Designing a nanobody against a bacterial VapC family toxin

The target is a bacterial type II toxin-antitoxin system VapC family toxin, or possibly one domain of it: MILLDTQIWLWLALGMNRMRPVQISAITEARNRRDTIGVSIISCWEIAKAVELGRVDLNDGSPDWNLAKWFDDAIANTEVEILDLTLDIAIQATTLPGNFHKDPFDQMIVATAIINNCLLVTSDRLIRAYPEVTTIY

The starting binder is a nanobody, numbered sequentially along its chain: QVQLQESGGGLVQAGGSLRLSCAASGSISSFDDMGWYRQAPGKQRELVAVIDSFGTYYADSVKGRFTISRDNAKNTVYLQMDSLRPEDTAVYYCNAEKKLINYREYWGQGTQVTVSS

Backbone model:
Amino acid sequence: MILLDTQIWLWLALGMNRMRPVQISAITEARNRRDTIGVSIISCWEIAKAVELGRVDLNDGSPDWNLAKWFDDAIANTEVEILDLTLDIAIQATTLPGNFHKDPFDQMIVATAIINNCLLVTSDRLIRAYPEVTTIY
Amino acid sequence: QVQLQESGGGLVQAGGSLRLSCAASGSISSFDDMGWYRQAPGKQRELVAVIDSFGTYYADSVKGRFTISRDNAKNTVYLQMDSLRPEDTAVYYCNAEKKLINYREYWGQGTQVTVSS
Repeated sequence: MILLDTQIWLWLALGMNRMRPVQISAITEARNRRDTIGVSIISCWEIAKAVELGRVDLNDGSPDWNLAKWFDDAIANTEVEILDLTLDIAIQATTLPGNFHKDPFDQMIVATAIINNCLLVTSDRLIRAYPEVTTIY
Repeated sequence: QVQLQESGGGLVQAGGSLRLSCAASGSISSFDDMGWYRQAPGKQRELVAVIDSFGTYYADSVKGRFTISRDNAKNTVYLQMDSLRPEDTAVYYCNAEKKLINYREYWGQGTQVTVSS
């Protein structure tokens, strides 16, 4: 199983050409093997919050557009599985070994990758600097 | 185009202090994080400190000695460096990042810090 961080999933869902070639290859190969491509439920919350704050505009102008429909379409079109924030992951996020930065969304996503033994597809420099998770960058 | 410009580097004796500044041509509140990296000769660039909306992060080697802060009114991020050691000698780079749809990294040109023993 590979795990996408919030930014990678958002880029994939929007068809943005911002991923590195190795990240695109990892997603394509996982699909070809029919391996799970995971996204944390925290990424959904992070995107929804970014929309609330006006940092991201996902409205396509359709008269029946709503955020729930956007997520349904994004999940189906990207063929990802939404991973729950379990008690184990929540605890791990606050007890990450070593020195990790204080962004709670990054903490929960990294903990999801550790608990599920995932490679984490990310461009985040702070996550990439953390040695306890293997990243694809 | 946003530009980052560092200042405040120089030569200092071990145990001394320096304050680095990084002025941004745009509003620093528009970045998701800002930070400082350093690169010693022949080594890879390494993360020193970050400031974002969740707080501050410091590399283990500088914890308790360095303090990152920012002043939105002056569009400036600072690195206060106390109890300097010869191993802190490096070029220090200011960095800023926007995330999600507007993802972009911004880098300064660097400022030399030299700590003599």

Every structure and effect described here is a computed prediction, with no binding measurements behind it.

Our first candidate, p.Leu100Ile in the binder's CDR3, is predicted to impair binding. Leucine rests against the target's Gln7 and Leu10, while its backbone hydrogen bonds to Gln7 and Trp11. Isoleucine keeps only the bond to Gln7, and the neighbouring binder residue Ile101 loses its backbone bond to the target's Arg18. Isoleucine is just as hydrophobic but branches closer to the backbone, so shape is the likely problem. The starting design remains the incumbent, our best so far.

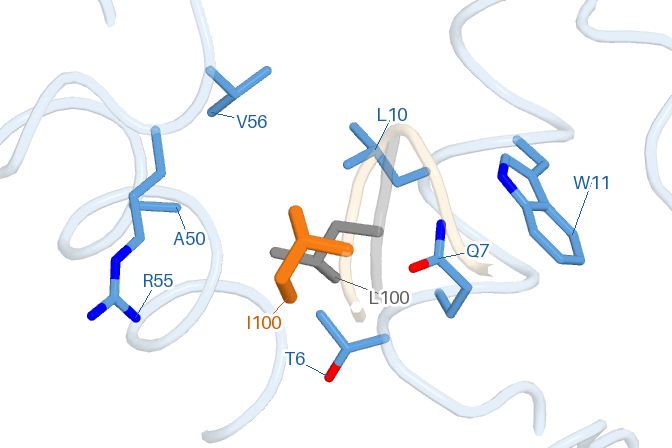
The p.Leu100Ile replacement near the target's Gln7, Leu10 and Trp11, with the old side chain in gray, the new one in orange and target residues in blue. Only one of the repeated predictions is pictured each time, with dashes for its possible hydrogen bonds; only those that persist from model to model count as bonds in the text.

Next, p.Phe54His in CDR2 is predicted to be beneficial. Both rings lie against the target's Asp103, Pro104 and Phe105, so the contacts do not explain the gain. A smaller, more polar ring may sit more comfortably beside the charged aspartate, though that is an inference. His54 is carried forward.

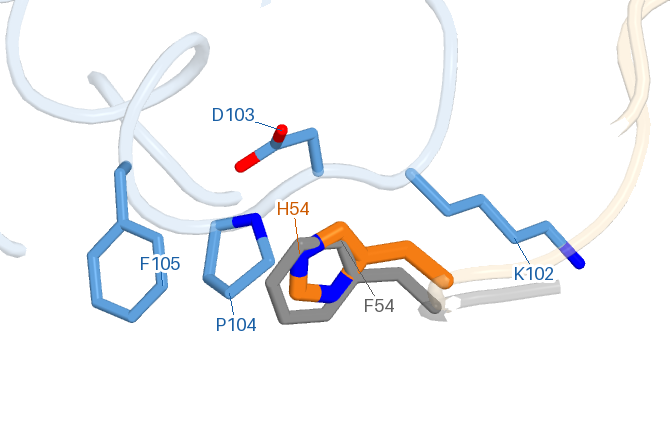
The p.Phe54His replacement beside the target's Asp103, Pro104 and Phe105.

With His54 in place, we return to p.Leu100Ile, which is predicted to be strongly deleterious. Here leucine touches the target's Val56 as well as Gln7 and Leu10. Isoleucine gives up all that packing and again loses the backbone bond to Trp11. The binder's Ile101 picks up a contact with the target's Leu14, evidently too little to compensate.

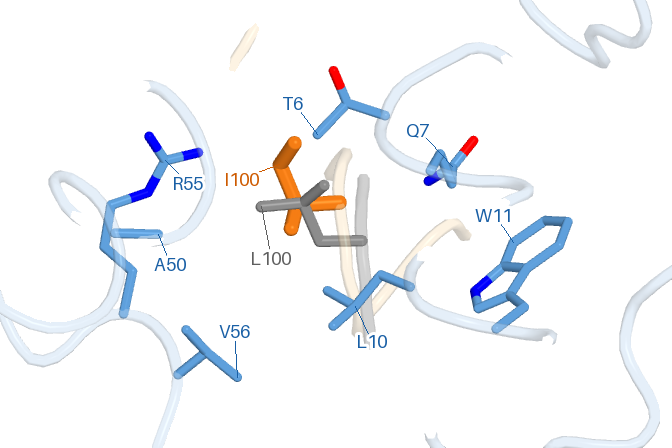
The p.Leu100Ile replacement on the His54 background, with the target's Gln7, Leu10, Trp11 and Val56.

A larger residue at the same position, p.Leu100Phe, is inferior by the score. The ring keeps the target's Leu10 and reaches Thr6 and Arg55, but it loses the packing against Gln7 and Val56 and the backbone bond to Trp11. Farther away, the binder's Asp60 and Lys63 lose contacts with the target's Asn99. Both alternatives to leucine cost the Trp11 bond, suggesting that this side chain helps position the loop's backbone.

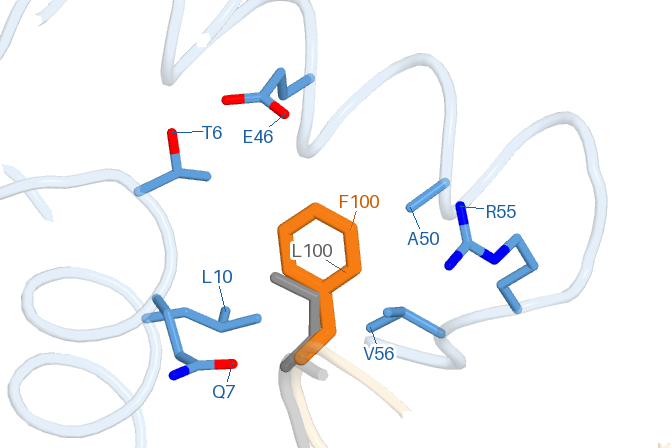
The p.Leu100Phe replacement among the target's Thr6, Gln7, Leu10, Arg55 and Val56.

One step along CDR3, p.Ile101Val is predicted to be neutral. Valine, a carbon shorter, no longer reaches the target's Leu10 but keeps the contacts with Met16 and Val56 and the backbone bond to Arg18. Elsewhere, the salt bridge from the binder's Glu97 to the target's Arg125 drops out, with no evident cost. This hydrophobic patch seems to tolerate a little trimming, but with nothing gained the incumbent keeps Ile101.

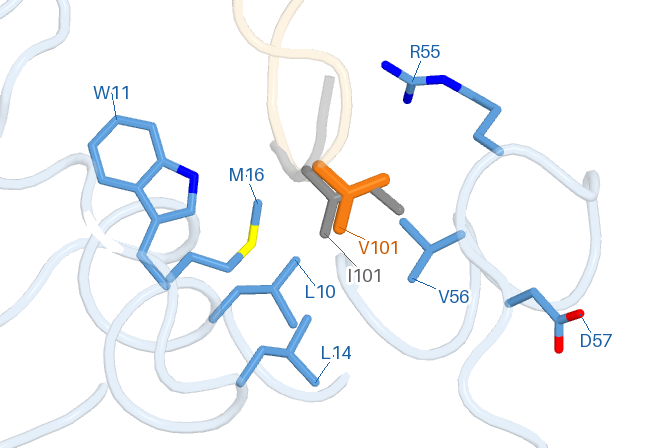
The p.Ile101Val replacement near the target's Leu10, Met16 and Val56.

The replacement p.Glu97His, also in CDR3, is predicted to impair binding severely. In the incumbent, glutamate lies along the target's Arg125 and forms a salt bridge with it. With histidine, the complex cannot be modelled reliably, so we have no new contacts to read. Putting a largely uncharged ring in place of a flexible acid plausibly spoils both the fit and the charge pairing.

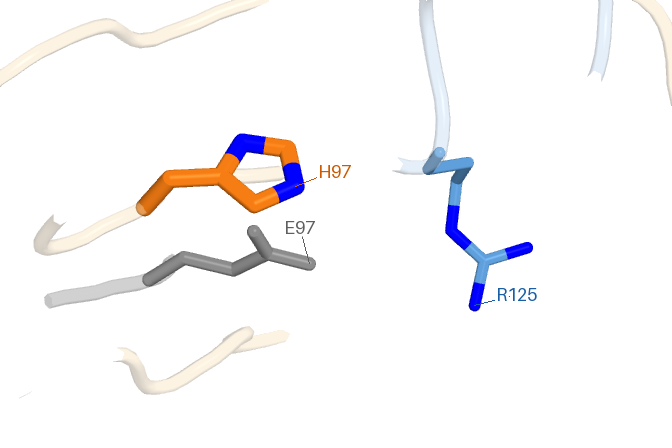
The p.Glu97His replacement next to the target's Arg125.

Toward the end of CDR3, p.Tyr103Glu is predicted to be deleterious. Tyrosine leans on the target's Gln7 and Trp11 and makes a backbone hydrogen bond to Arg18. Glutamate preserves these contacts and adds a hydrogen bond to Gln7, but the binder's Glu97 and Leu100 lose packing against the target's Arg125 and Gln7, respectively. An extra hydrogen bond need not be a gain, and an aromatic ring probably suits the tryptophan surface better than a charge does.

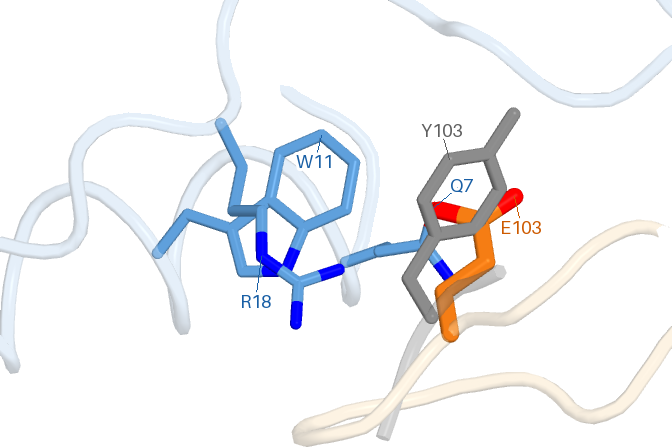
The p.Tyr103Glu replacement with the target's Gln7, Trp11 and Arg18.

Back in CDR2, p.Tyr57Met is inferior to the incumbent by the score. Tyrosine touches the target's Asn99, His101 and Leu126, while methionine trades Leu126 for Phe100. The binder's Lys99 gains a salt bridge to the target's Asp106, but its framework residues Asp60 and Lys63 lose their hydrogen bonds to the target's Asn99. The rigid ring may hold this polar cluster together better than a flexible chain can.

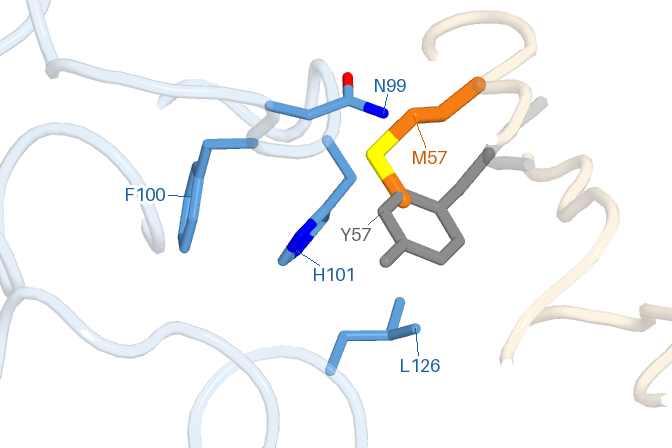
The p.Tyr57Met replacement near the target's Asn99, Phe100, His101 and Leu126.

At the adjacent position, p.Tyr58Ser is predicted to improve binding. This residue meets the target only through a backbone hydrogen bond to Asn99, which serine makes just as tyrosine does. The contacts therefore leave the improvement unexplained, although they suggest why the ring is dispensable. The incumbent now carries His54 and Ser58.

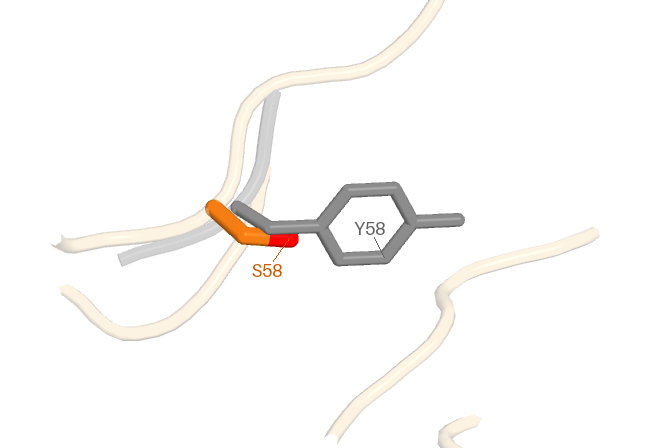
The p.Tyr58Ser replacement, with no target residue close enough to be drawn.

At the base of CDR3, p.Asn95Ser is superior by the score. Asparagine hydrogen bonds to the target's Arg125, and so does serine. With the contact unchanged, we can only speculate that a compact hydroxyl leaves more room for the arginine, which is also met by the binder's Asp33 and Glu97. Ser95 joins the incumbent.

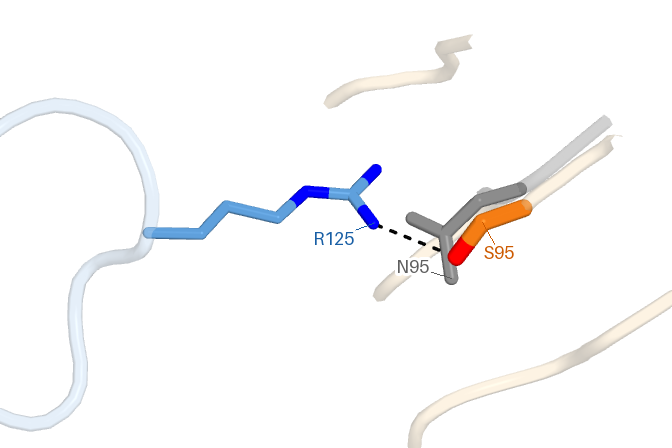
The p.Asn95Ser replacement beside the target's Arg125.

Returning to the CDR3 tyrosine, p.Tyr103Asp is predicted to be strongly deleterious. In this incumbent, the ring lies against the target's Trp11 and the backbone bonds to Arg18. Aspartate touches Gln7 and Trp11 but loses the Arg18 bond, while the binder's Leu100 loses its packing against Gln7 and contacts around CDR2 shift. Both acids fare worse than tyrosine, which supports a preference for a broad, uncharged side chain here.

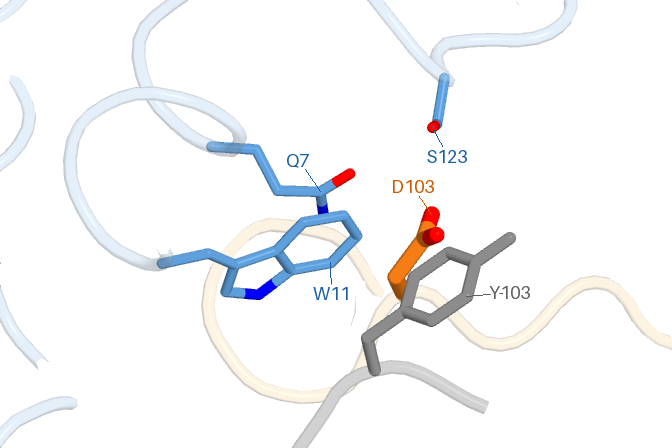
The p.Tyr103Asp replacement near the target's Gln7, Trp11 and Ser123.

In CDR1, p.Asp32Asn is predicted to impair binding. Aspartate forms a salt bridge with the target's Arg55, whereas asparagine makes no persistent contact with the target. The two side chains are almost the same size and shape, so the comparison points to the negative charge as the useful feature.

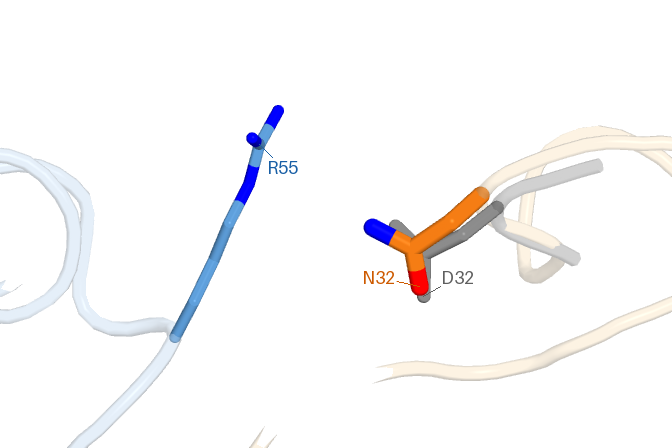
The p.Asp32Asn replacement next to the target's Arg55.

The candidate p.Lys99Gly, in CDR3, is far inferior by the score. Lysine forms a salt bridge with the target's Asp124. Glycine loses this and instead makes a backbone bond to Gln7, and the backbone bond to the target's Trp11 passes from the binder's Leu100 to Ile101. The binder's Glu97 also ends up close to the like-charged Asp124. The likely cost is a lost charge pair together with a looser, rearranged loop.

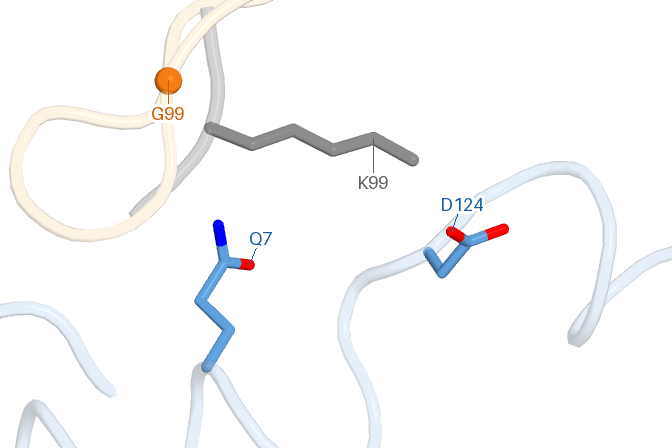
The p.Lys99Gly replacement with the target's Gln7 and Asp124.

Revisiting CDR2, p.His54Ile is predicted to be neutral. Histidine here touches the target's Asp103 and Pro104, and isoleucine only Asp103. So neither a ring nor polarity seems essential, and the earlier gain over phenylalanine may owe more to reduced bulk. The incumbent keeps His54.

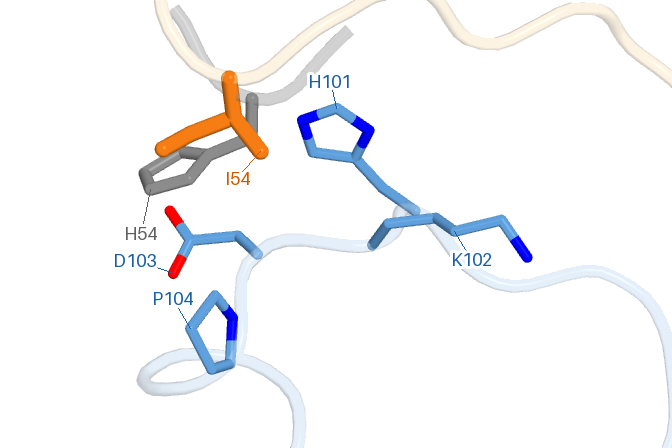
The p.His54Ile replacement beside the target's Asp103 and Pro104.

In CDR1, p.Asp32Trp is predicted to impair binding greatly. The aspartate that pairs with the target's Arg55 gives way to a large, uncharged ring system, and no trustworthy binding arrangement emerges. Asparagine also removes the charge but does less harm, so tryptophan's bulk probably adds a penalty of its own.

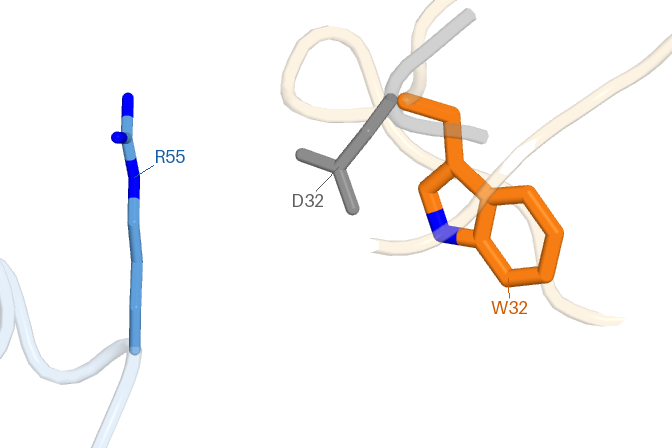
The p.Asp32Trp replacement near the target's Arg55.

At the far end of CDR3, p.Glu105Asp is predicted to be deleterious. Glutamate only grazes the target's Tyr137, and the shorter aspartate has no lasting contact. The binder's Ile101 gains the target's Leu10, while Glu97 loses its packing against Arg125. So faint a direct contact hardly explains the outcome, and the effect may be indirect. Glu105 stays.

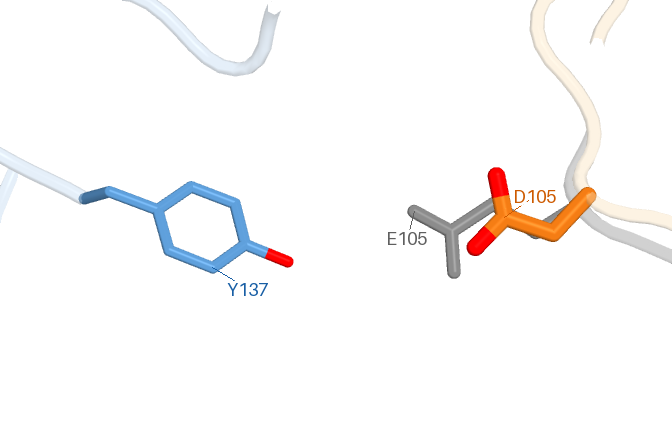
The p.Glu105Asp replacement near the target's Tyr137.

The best design overall is thus p.Phe54His + p.Tyr58Ser + p.Asn95Ser. It is far superior to the starting nanobody by the score, and its interface is predicted with confidence.

Its sequence is: QVQLQESGGGLVQAGGSLRLSCAASGSISSFDDMGWYRQAPGKQRELVAVIDSHGTYSADSVKGRFTISRDNAKNTVYLQMDSLRPEDTAVYYCSAEKKLINYREYWGQGTQVTVSS

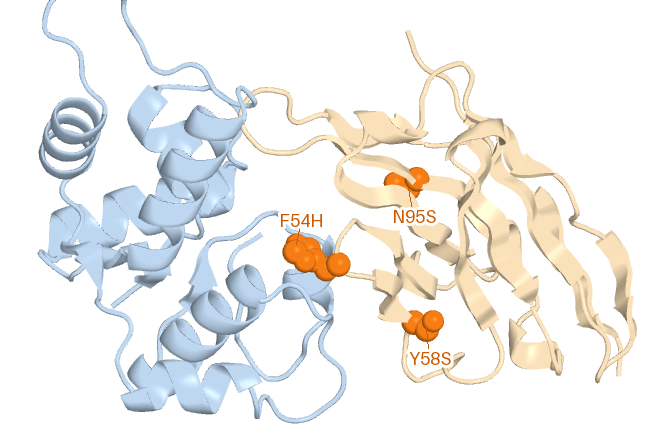
The final complex, with the target in pale blue, the binder in pale orange and the side chains that differ from the start as orange spheres.

So what does this target want from a binder? The predictions favor complementary charges: the binder's Asp32 for the target's Arg55, Lys99 for Asp124, and Glu97 for Arg125. That last arginine is also met by the binder's Asp33, Tyr37 and Ser95, of which the first two were never varied.

They also favor a well-shaped hydrophobic stretch in CDR3. The binder's Leu100 suits the target's Gln7 and Leu10 and keeps a backbone bond to Trp11, position 101 takes isoleucine or valine against the target's Met16 and Val56, and the binder's Tyr103 supplies a ring beside the target's Trp11. In CDR2, they favor Tyr57, which works alongside the binder's Asp60 and Lys63 around the target's Asn99. Gains come from smaller side chains that preserve existing contacts, namely His54, Ser58 and Ser95, with isoleucine doing about as well at position 54.

The predictions argue against removing the paired charges, adding bulk at binder position 32, putting isoleucine or phenylalanine at 100, placing an acid at 103, or shortening Glu105. Above all, they favor keeping the charge pairs and the fit of CDR3 intact, since the largest predicted losses come from disturbing them.